The target is N-(5'-phosphoribosyl)anthranilate isomerase from Flavobacteriales, possibly a single domain of it.

Target sequence: MVIKVCGLNDINNINQLMNLNLDLMGLIFYNKSPRFFDLNFLPKSTKKYVGVFVNESIEVIKNKVRKYNLEYVQLHGDESKDFCEEISAFCKVIKAFRIDENFKMSETEIYSNHCKYYLFDTLTKSYGGSGEKFNWDVLLNYNHKKEFILSGGISLESTKEIVNIKKKLPKLIGIDINSKFEIIPGLKNTEKIKKFIKSIK

Starting binder, a nanobody numbered sequentially along its chain: QVQLVESGGGLVQAEGSLRLSCLVSGDIERIYYMGWYRQAPGKQREFVARIYVLGITRYADSVRGRFTISKDNSKKTLYLQMGSLQPEDTAVYYCRLLSGGLYWGQGTQVTVSS

A model of the two together, with the target as the first chain:
């Protein structure tokens, strides 16, 4: 199972996380987020960096991809399939969908050829990775081919529920964690993350 | 509404010391961290030091051991004590605040002569 830790903005967190059994390290480039990445440099890493953007211009995205050697661009706004296609010309794309109980999985179909993964964010109230978790039962309606990452309100207490729903969702390939693993926004609790990794892997 | 005002910059000889201050005013809901950044002529603005609301500090490698960040909550003031200054520390120093938004000060010039 892929483990992504998002909202990194502390150099000690980044250095510590490089030594853990996780796969993706998320950097938020949305300046209204309390987890906005503003260090202006990254250490060399064996992990892959994901840049997270919300309705940002291609020029800005391209500059961040080049500056930080991003492996993925996560599009977490209202970006069109054509925008995803343009980004995919120079970087792997994760298209995020903010979902609720009424979300129609058919809305994802037009993105399928323009991204590497979907990300389903179960927090629907705001951009920036804050908010509330809802019931994951809407995910049981997912019958499409694209592999996806589950995000939104995931905590250490979610472990059993993740293991159980993974058995029912063969296209669920990863988990994205953020706010429930922080000391304060942008400063991760690495002991909690270590515990979560151990409980999932 | 939120205002950051830096002071304490100036001209100093190499190996000298300066103390920068940043006065925070306005209606601030919640502070996550405060910090100092700097921009030398012809270079990009770079991180110098940060102090989180819980008192945890972080430093850029280039200043570790020479600079000390601190805050006085009662005076709403952020400090940067700069010691063992070198010509390469010459820059405009900016105060930064993260709360409900991202805020910058106007900057204060530090010039280190050889």
């Amino acid at each position: 199972m892929v483990i992504k830790v998002c909202g990194l903005n502390d150099i000690n967190n980044i250095n510590q996380l490089m030594n853990l059994n996780l796969d993706l390290m998320g950097l938020i480039f949305y300046n209204k987020s309390p987890r906005f990445f503003d260090l202006n440099f990254l250490p060399k890493s064996t992990k892959k960096y994901v840049g997270v953007f919300v309705n940002e211009s291609i020029e800005v995205i391209k500059n961040k991809v080049r500056k930080y050697n991003l492996e993925y661009v996560q599009l977490h706004g209202d970006e069109s399939k054509d925008f995803c296609e343009e980004i995919s010309a120079f970087c792997k794309v994760i298209k995020a969908f903010r979902i609720d109980e009424n979300f129609k999985m058919s809305e994802t179909e037009i993105y399928s050829n323009h991204c590497k993964y979907y990300l389903f964010d179960t927090l629907t109230k705001s951009y920036g990775g804050s908010g509330e978790k809802f019931n994951w039962d809407v995910l049981l309606n997912y019958n499409h081919k694209k592999e996806f990452i589950l995000s939104g309100g995931i905590s250490l207490e979610s472990t059993k529920e993740i293991v159980n729903i993974k058995k029912k969702l063969p296209k669920l390939i990863g988990i994205d964690i953020n706010s429930k693993f922080e000391i304060i926004p942008g400063l991760k609790n690495t002991e909690k993350i270590k515990k979560f990794i151990k409980s999932i892997k | 509404q939120v205002q950051l005002v830096e002071s304490g910059g100036g001209l100093v000889q190499a190996e000298g010391s300066l103390r920068l201050s940043c006065l925070v005013s306005g209606d601030i809901e919640r502070i996550y961290y405060m910090g100092w950044y700097r921009q030398a002529p012809g270079k990009q603005r770079e991180f110098v030091a940060r102090i989180y609301v819980l008192g945890i500090t972080r430093y850029a490698d280039s200043v570790r051991g020479r600079f000390t960040i601190s805050k006085d909550n009662s005076k709403k003031t952020l400090y940067l004590q700069m010691g063992s200054l070198q010509p390469e520390d010459t820059a405009v120093y900016y105060c930064r605040l993260l709360s409900g938004g991202l805020y910058w000060g106007q900057g204060t010039q530090v010039t280190v002569s050889s």

Every structure and binding effect described here is computed, and none has been measured.

Q: Binder L98, in CDR3, packs against target P34. Suppose L98H were introduced. What would happen to binding?

A: It would likely improve, and this variant becomes the baseline. H98 stays against target P34 and adds a hydrogen bond to its backbone. A polar ring probably suits this loop because it can both pack and bond, whereas the leucine side chain can only pack.

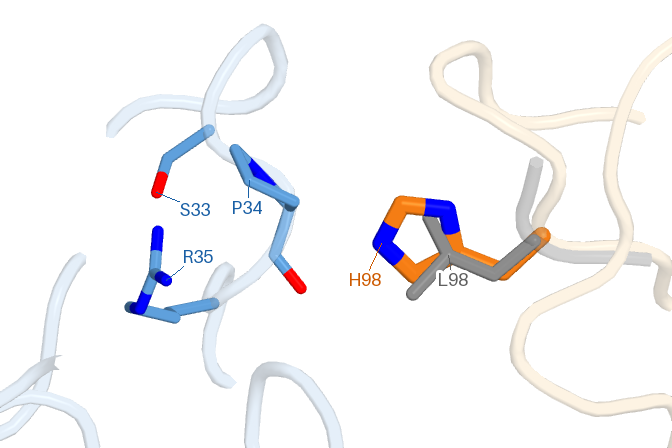
L98H beside target S33, P34 and R35, with the old side chain gray, the new one orange and target residues blue. The close-ups each come from a single predicted structure, whose polar contacts are dashed; a bond that most other predictions lack is treated as absent in the text.

Q: In CDR2, binder Y52 hydrogen-bonds to target D10 and packs on target I184 and L187. Up, down or flat: how does Y52W affect binding?

A: Down, by prediction, so Y52 stays. Tryptophan keeps both hydrophobic contacts but loses the bond to target D10. Binder I56 gains packing on target L187, while binder Y32 and R58 lose theirs on target P185 and N12, respectively. The missing hydroxyl and extra bulk may both matter.

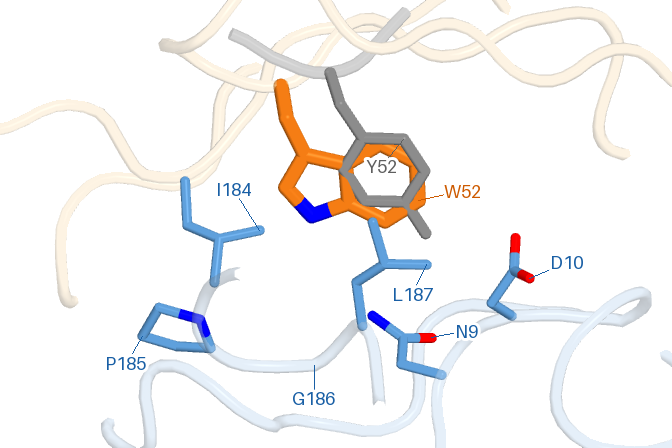
Y52W near target D10, I184 and L187.

Q: Binder Y32, in CDR1, rests on target P34 and P185. Verdict on Y32N?

A: Strongly detrimental in the prediction, and it is dropped. N32 retains only the contact with target P34, and binder Y52 loses its bond to target D10. Binder I56 now packs on target L187 and binder H98 bonds to the target N31 backbone, without making up the loss. Asparagine probably lacks the broad face that lets tyrosine cover both prolines.

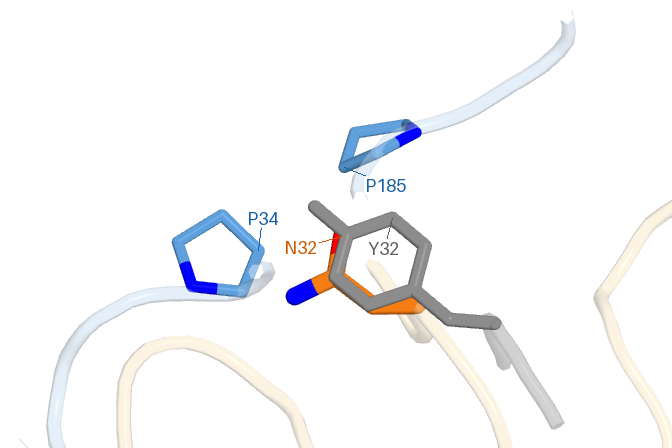
Y32N with target P34 and P185.

Q: Binder L54, in CDR2, only grazes target I183 and I184. Does L54F outperform the baseline?

A: No, they are predicted to perform alike, and L54 is kept. F54 packs on target L187, while binder Y32 trades target P34 for I184. The ring seems to redistribute hydrophobic contact without a net benefit.

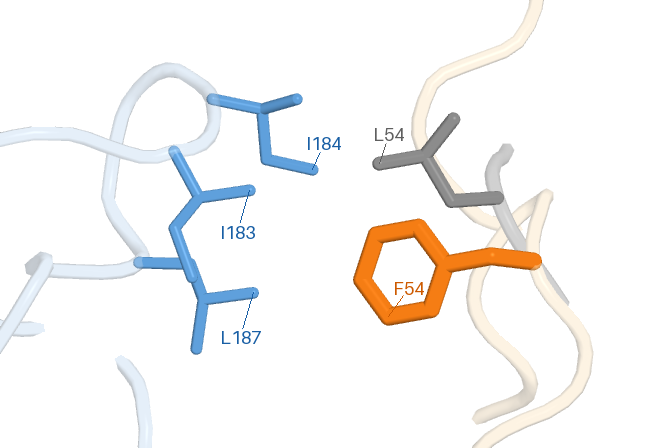
L54F near target I183, I184 and L187.

Q: Suppose Y52V replaced the binder tyrosine that links target D10, I184 and L187. What would happen to binding?

A: It would probably weaken sharply, so the baseline stands. The variant cannot be placed reliably on the target, leaving no contacts to interpret. Valine is presumably too short to fill the site, and it has no hydroxyl.

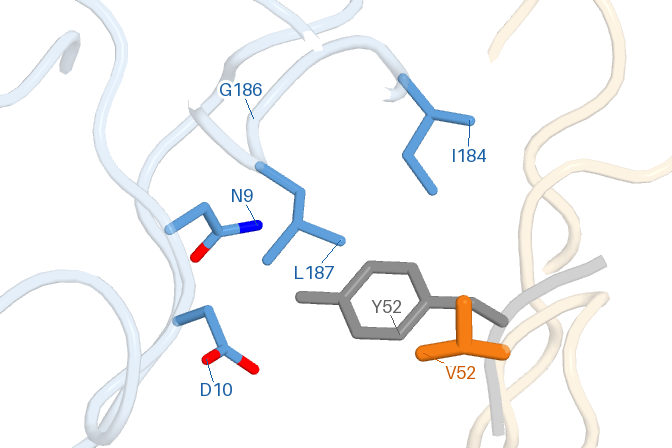
Y52V with target D10, I184 and L187.

Q: Y52L changes the same binder tyrosine, with its bond to target D10 and packing on I184 and L187. Is binding up, down or flat?

A: Far down, as modelled, and leucine is not kept. L52 merely brushes target I184 and L187. Binder Y32 shifts from target P34 to I184, binder Y37 loses its bond to the target D38 backbone, and binder R58 stops packing on target D10. Hydrophobicity alone appears insufficient here.

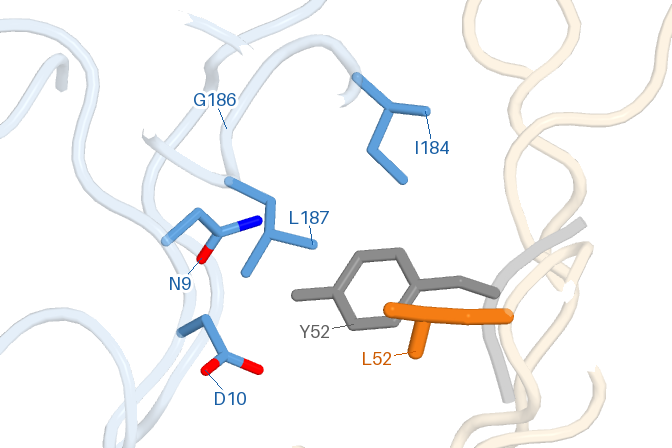
Y52L with target D10, I184 and L187.

Q: Binder Y33 in CDR1 hydrogen-bonds to target D38, and binder R96 in CDR3 forms a salt bridge with it. Binder H98 packs on target P34 and bonds to its backbone. Verdict on Y33R, R96S and H98N together?

A: Beneficial, by prediction, and all three enter the baseline. R33 forms a salt bridge with target D38 and bonds to the backbone of target P34 and F36. S96 has no consistent target contact, N98 only packs on target P34, and binder L102 loses its packing on target N31. Position 33 may be a better place for the positive charge, since arginine there also reaches the backbone, but no mutation can be credited separately.

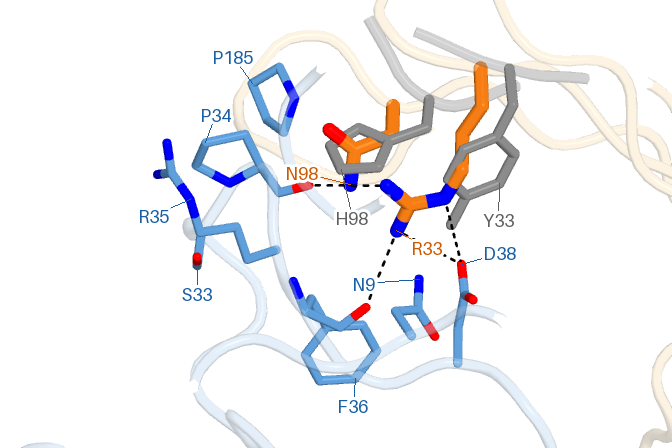
Y33R and H98N near target P34, F36 and D38.

Q: Binder Y32 covers target P34 and P185. Binder R33 and R50 (CDR2) both pair with target D38, R33 also bonding to the target backbone at P34 and F36, and R50 at N9. Does combining Y32H, R33Y and R50Y outperform the baseline?

A: No, it is predicted to underperform badly and is discarded. No dependable binding arrangement emerges. Removing both positive partners of target D38 is a plausible cause, though the change at binder position 32 could also contribute.

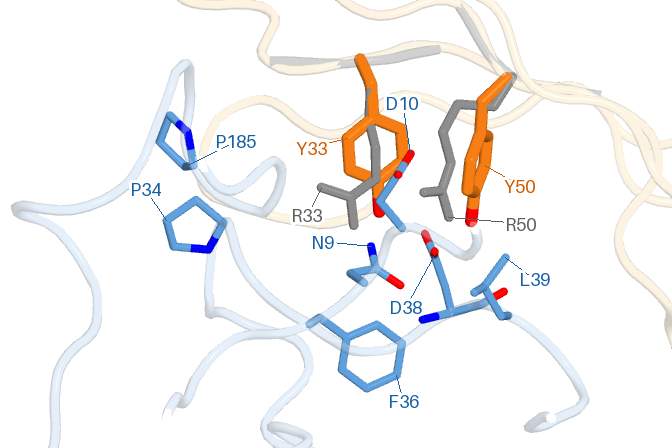
R33Y and R50Y near target N9, P34, F36 and D38, with the variant laid onto the earlier design's pose.

Q: Suppose Y52H put an imidazole where binder Y52 bonds to target D10 and packs on I184 and L187. What would happen to binding?

A: It would likely weaken greatly, so tyrosine remains. H52 keeps only target I184. Binder R50 gains packing on target L39, but binder R58 loses its packing on target D10, and framework residue R45 loses its backbone bond to target N40. All four replacements at position 52 fall short, suggesting that the site needs tyrosine's particular reach, ring and hydroxyl.

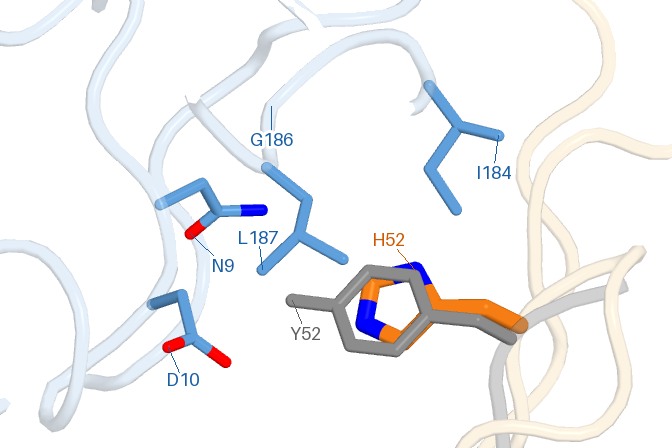
Y52H with target D10, I184 and L187.

Q: Binder Y32 lies on target P34 and P185. Binder R58, in CDR2, packs on target D10 and N12 and forms a salt bridge with D10. Binder G101, in CDR3, skims target N31 and K32. Up, down or flat for Y32G, R58K and G101T together?

A: Steeply down in the prediction, and none is carried forward. The modelled placement is too uncertain to read. Glycine removes the ring at position 32, and lysine keeps arginine's charge without its flat guanidinium group, but the effects of the three mutations cannot be separated.

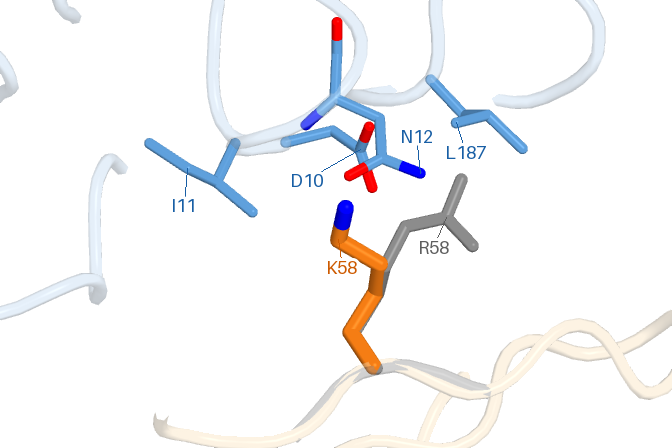
R58K near target D10 and N12, with the variant laid onto the earlier design's pose.

Q: Binder N98 packs on target P34. Verdict on N98W?

A: Predicted to be beneficial, so W98 joins the baseline. It packs along target K32, S33 and P34 and hydrogen-bonds to the backbone of target N31 and S33. As with histidine, a ring that can also hydrogen-bond seems to suit this loop, and the indole covers more of it.

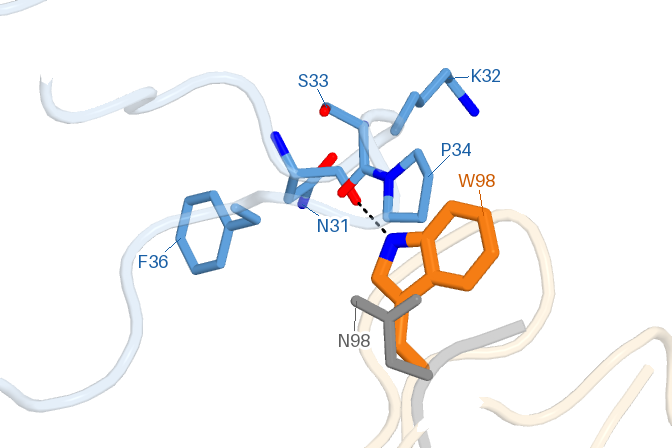
N98W along target N31, K32, S33 and P34.

Q: Binder R33 holds target D38 and the backbone of P34 and F36, binder R58 engages target D10 and N12, and binder G101 hardly meets target N31. Does combining R33A, R58W and G101E outperform the baseline?

A: No, its computed binding is much poorer, and the baseline holds. The nanobody sits differently: A33 has no stable contact, W58 packs on target N69 and L70, and E101 forms a salt bridge with target K145. Losing two arginines that paired with aspartates may have released the original arrangement, although the added glutamate could also play a part.

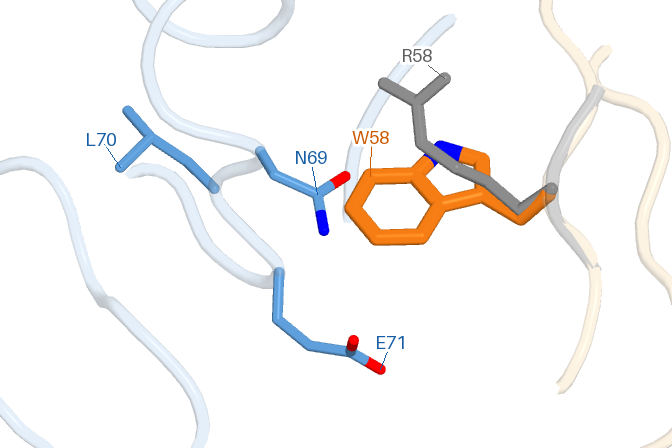
R58W near target N69, L70 and E71, with the old binder laid onto the new pose.

Q: Binder Y32 still packs on target P34 and P185. Suppose Y32N were introduced into this baseline, which carries R33 and W98. What would happen to binding?

A: It would probably weaken severely again, so Y32 stays. N32 makes only glancing contact with target I184 and P185. The changes nearby apparently do not make the ring dispensable.

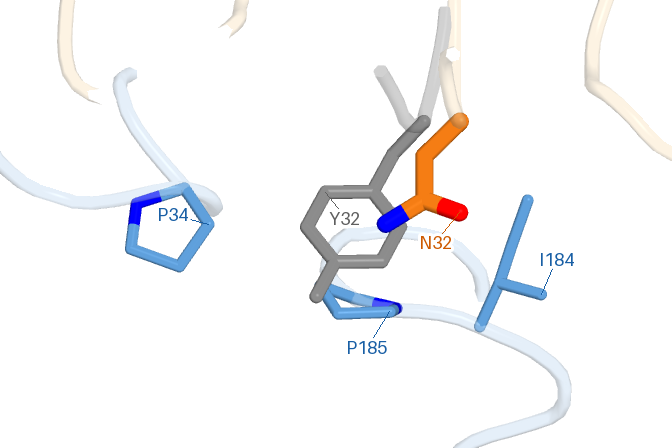
Y32N with target P34, I184 and P185.

Q: Binder Y32 spans target P34 and P185, binder R50 pairs with target D38 and bonds to the N9 backbone, and binder G101 grazes target N31. Up, down or flat for Y32N, R50K and G101T together?

A: Down, as computed, and the set is dropped. N32 packs on target P34 and bonds to the P185 backbone. K50 keeps the bond to target N9 but loses the salt bridge, and T101 only brushes target N31 and K32. The decline is milder than with Y32N alone, perhaps because of the new backbone bond, though neither added mutation is tested by itself.

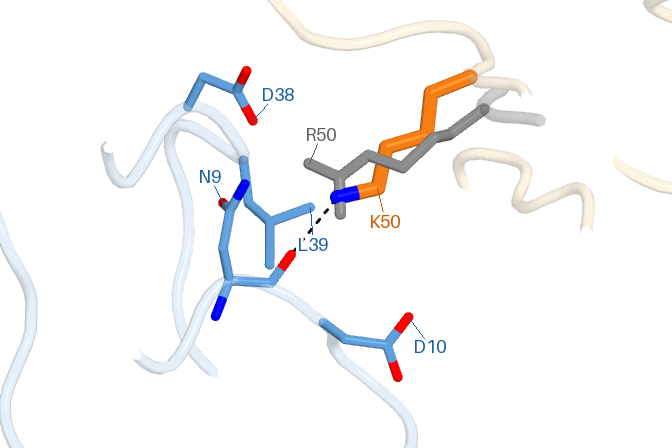
R50K near target N9 and D38.

Q: Binder R58 packs on target D10 and N12 and forms a salt bridge with D10. Verdict on R58Y?

A: Highly detrimental, by prediction, so R58 is retained. No trustworthy placement is found. This single mutation shows that the position matters in the model, probably because a neutral ring cannot replace arginine's pairing with the aspartate.

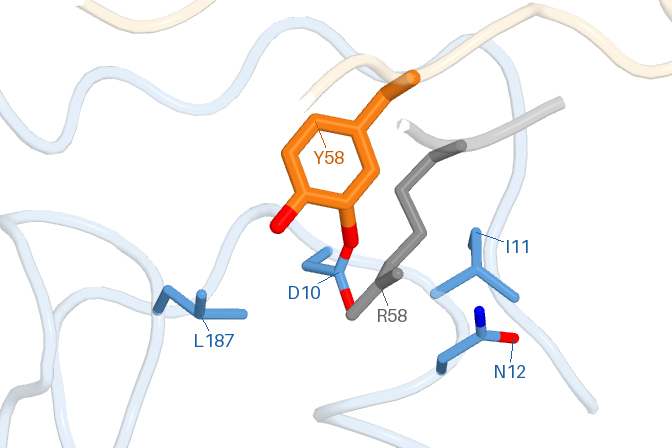
R58Y near target D10 and N12.

Q: Binder L54 now packs on target I184. Does L54I outperform the baseline?

A: Yes, it is predicted to outperform and becomes the baseline. I54 also packs on target I184, so the contacts do not explain the gain. Branching closer to the backbone might subtly improve the fit.

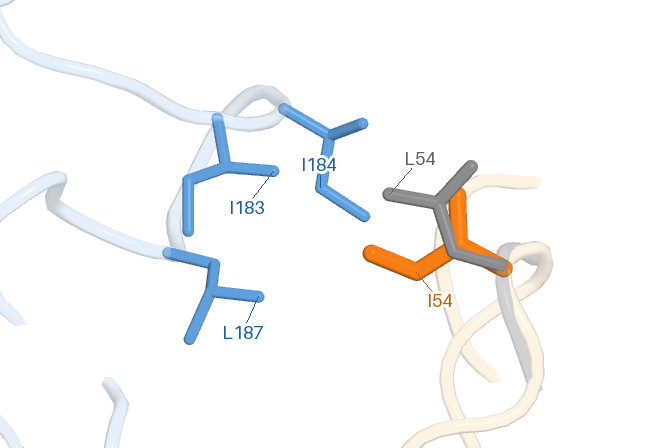
L54I near target I183, I184 and L187.

Q: Binder Y32 packs on target P34, I184 and P185. Suppose Y32K were introduced. What would happen to binding?

A: It would likely weaken a great deal, so the baseline is unchanged. K32 scarcely reaches target I184 and P185. Binder R33 loses its salt bridge with target D38, binder Y37 loses its bond to that residue's backbone, and the backbone bond to target N40 passes from binder R45 to F47. A flexible, charged chain seems a poor substitute for a ring on this nonpolar patch.

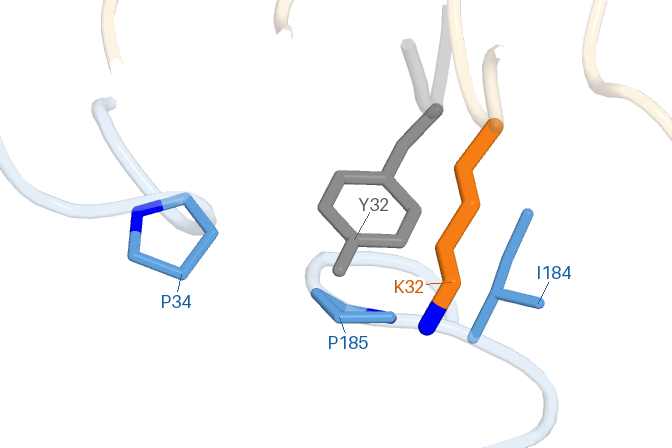
Y32K with target P34, I184 and P185.

The best design overall carries Y33R, L54I, R96S and L98W. It is predicted to bind far better than the starting nanobody, and its interface is modelled with confidence.

Final sequence: QVQLVESGGGLVQAEGSLRLSCLVSGDIERIYRMGWYRQAPGKQREFVARIYVIGITRYADSVRGRFTISKDNSKKTLYLQMGSLQPEDTAVYYCSLWSGGLYWGQGTQVTVSS

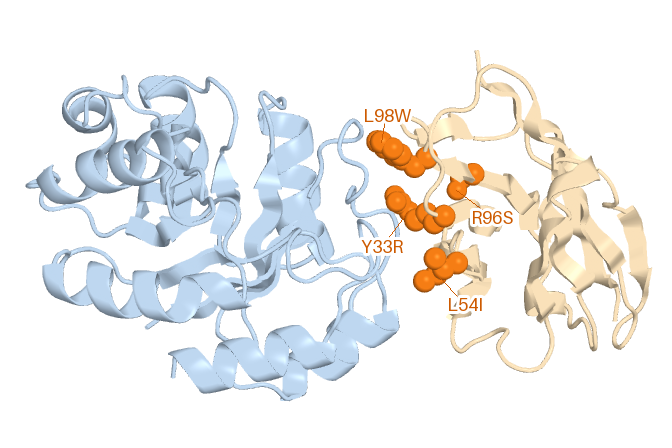
The whole final complex, with the target pale blue, the binder pale orange and the side chains that differ from the start as orange spheres.

Against this largely loop-built site, the predictions favor arginines facing the two aspartates: binder R33 and R50 at target D38, and binder R58 at target D10. They favor tyrosine at binder 32, spanning target P34, I184 and P185, and at binder 52, bonding to target D10 while covering I184 and L187. Binder 98 does best with tryptophan, which packs and bonds along target N31 to P34, and binder 54 with isoleucine against target I184.

The binder's framework supplies further contacts, though no trial mutates it: Y37 with target D38, Q44 with target K67, R45 with target N40, and F47 with target L39 and F41. The predictions argue against replacing either key tyrosine, even with a larger ring at 52, and against putting an aromatic residue at 58. They also disfavor removing the arginines around target D38, although that evidence comes only from combined mutations.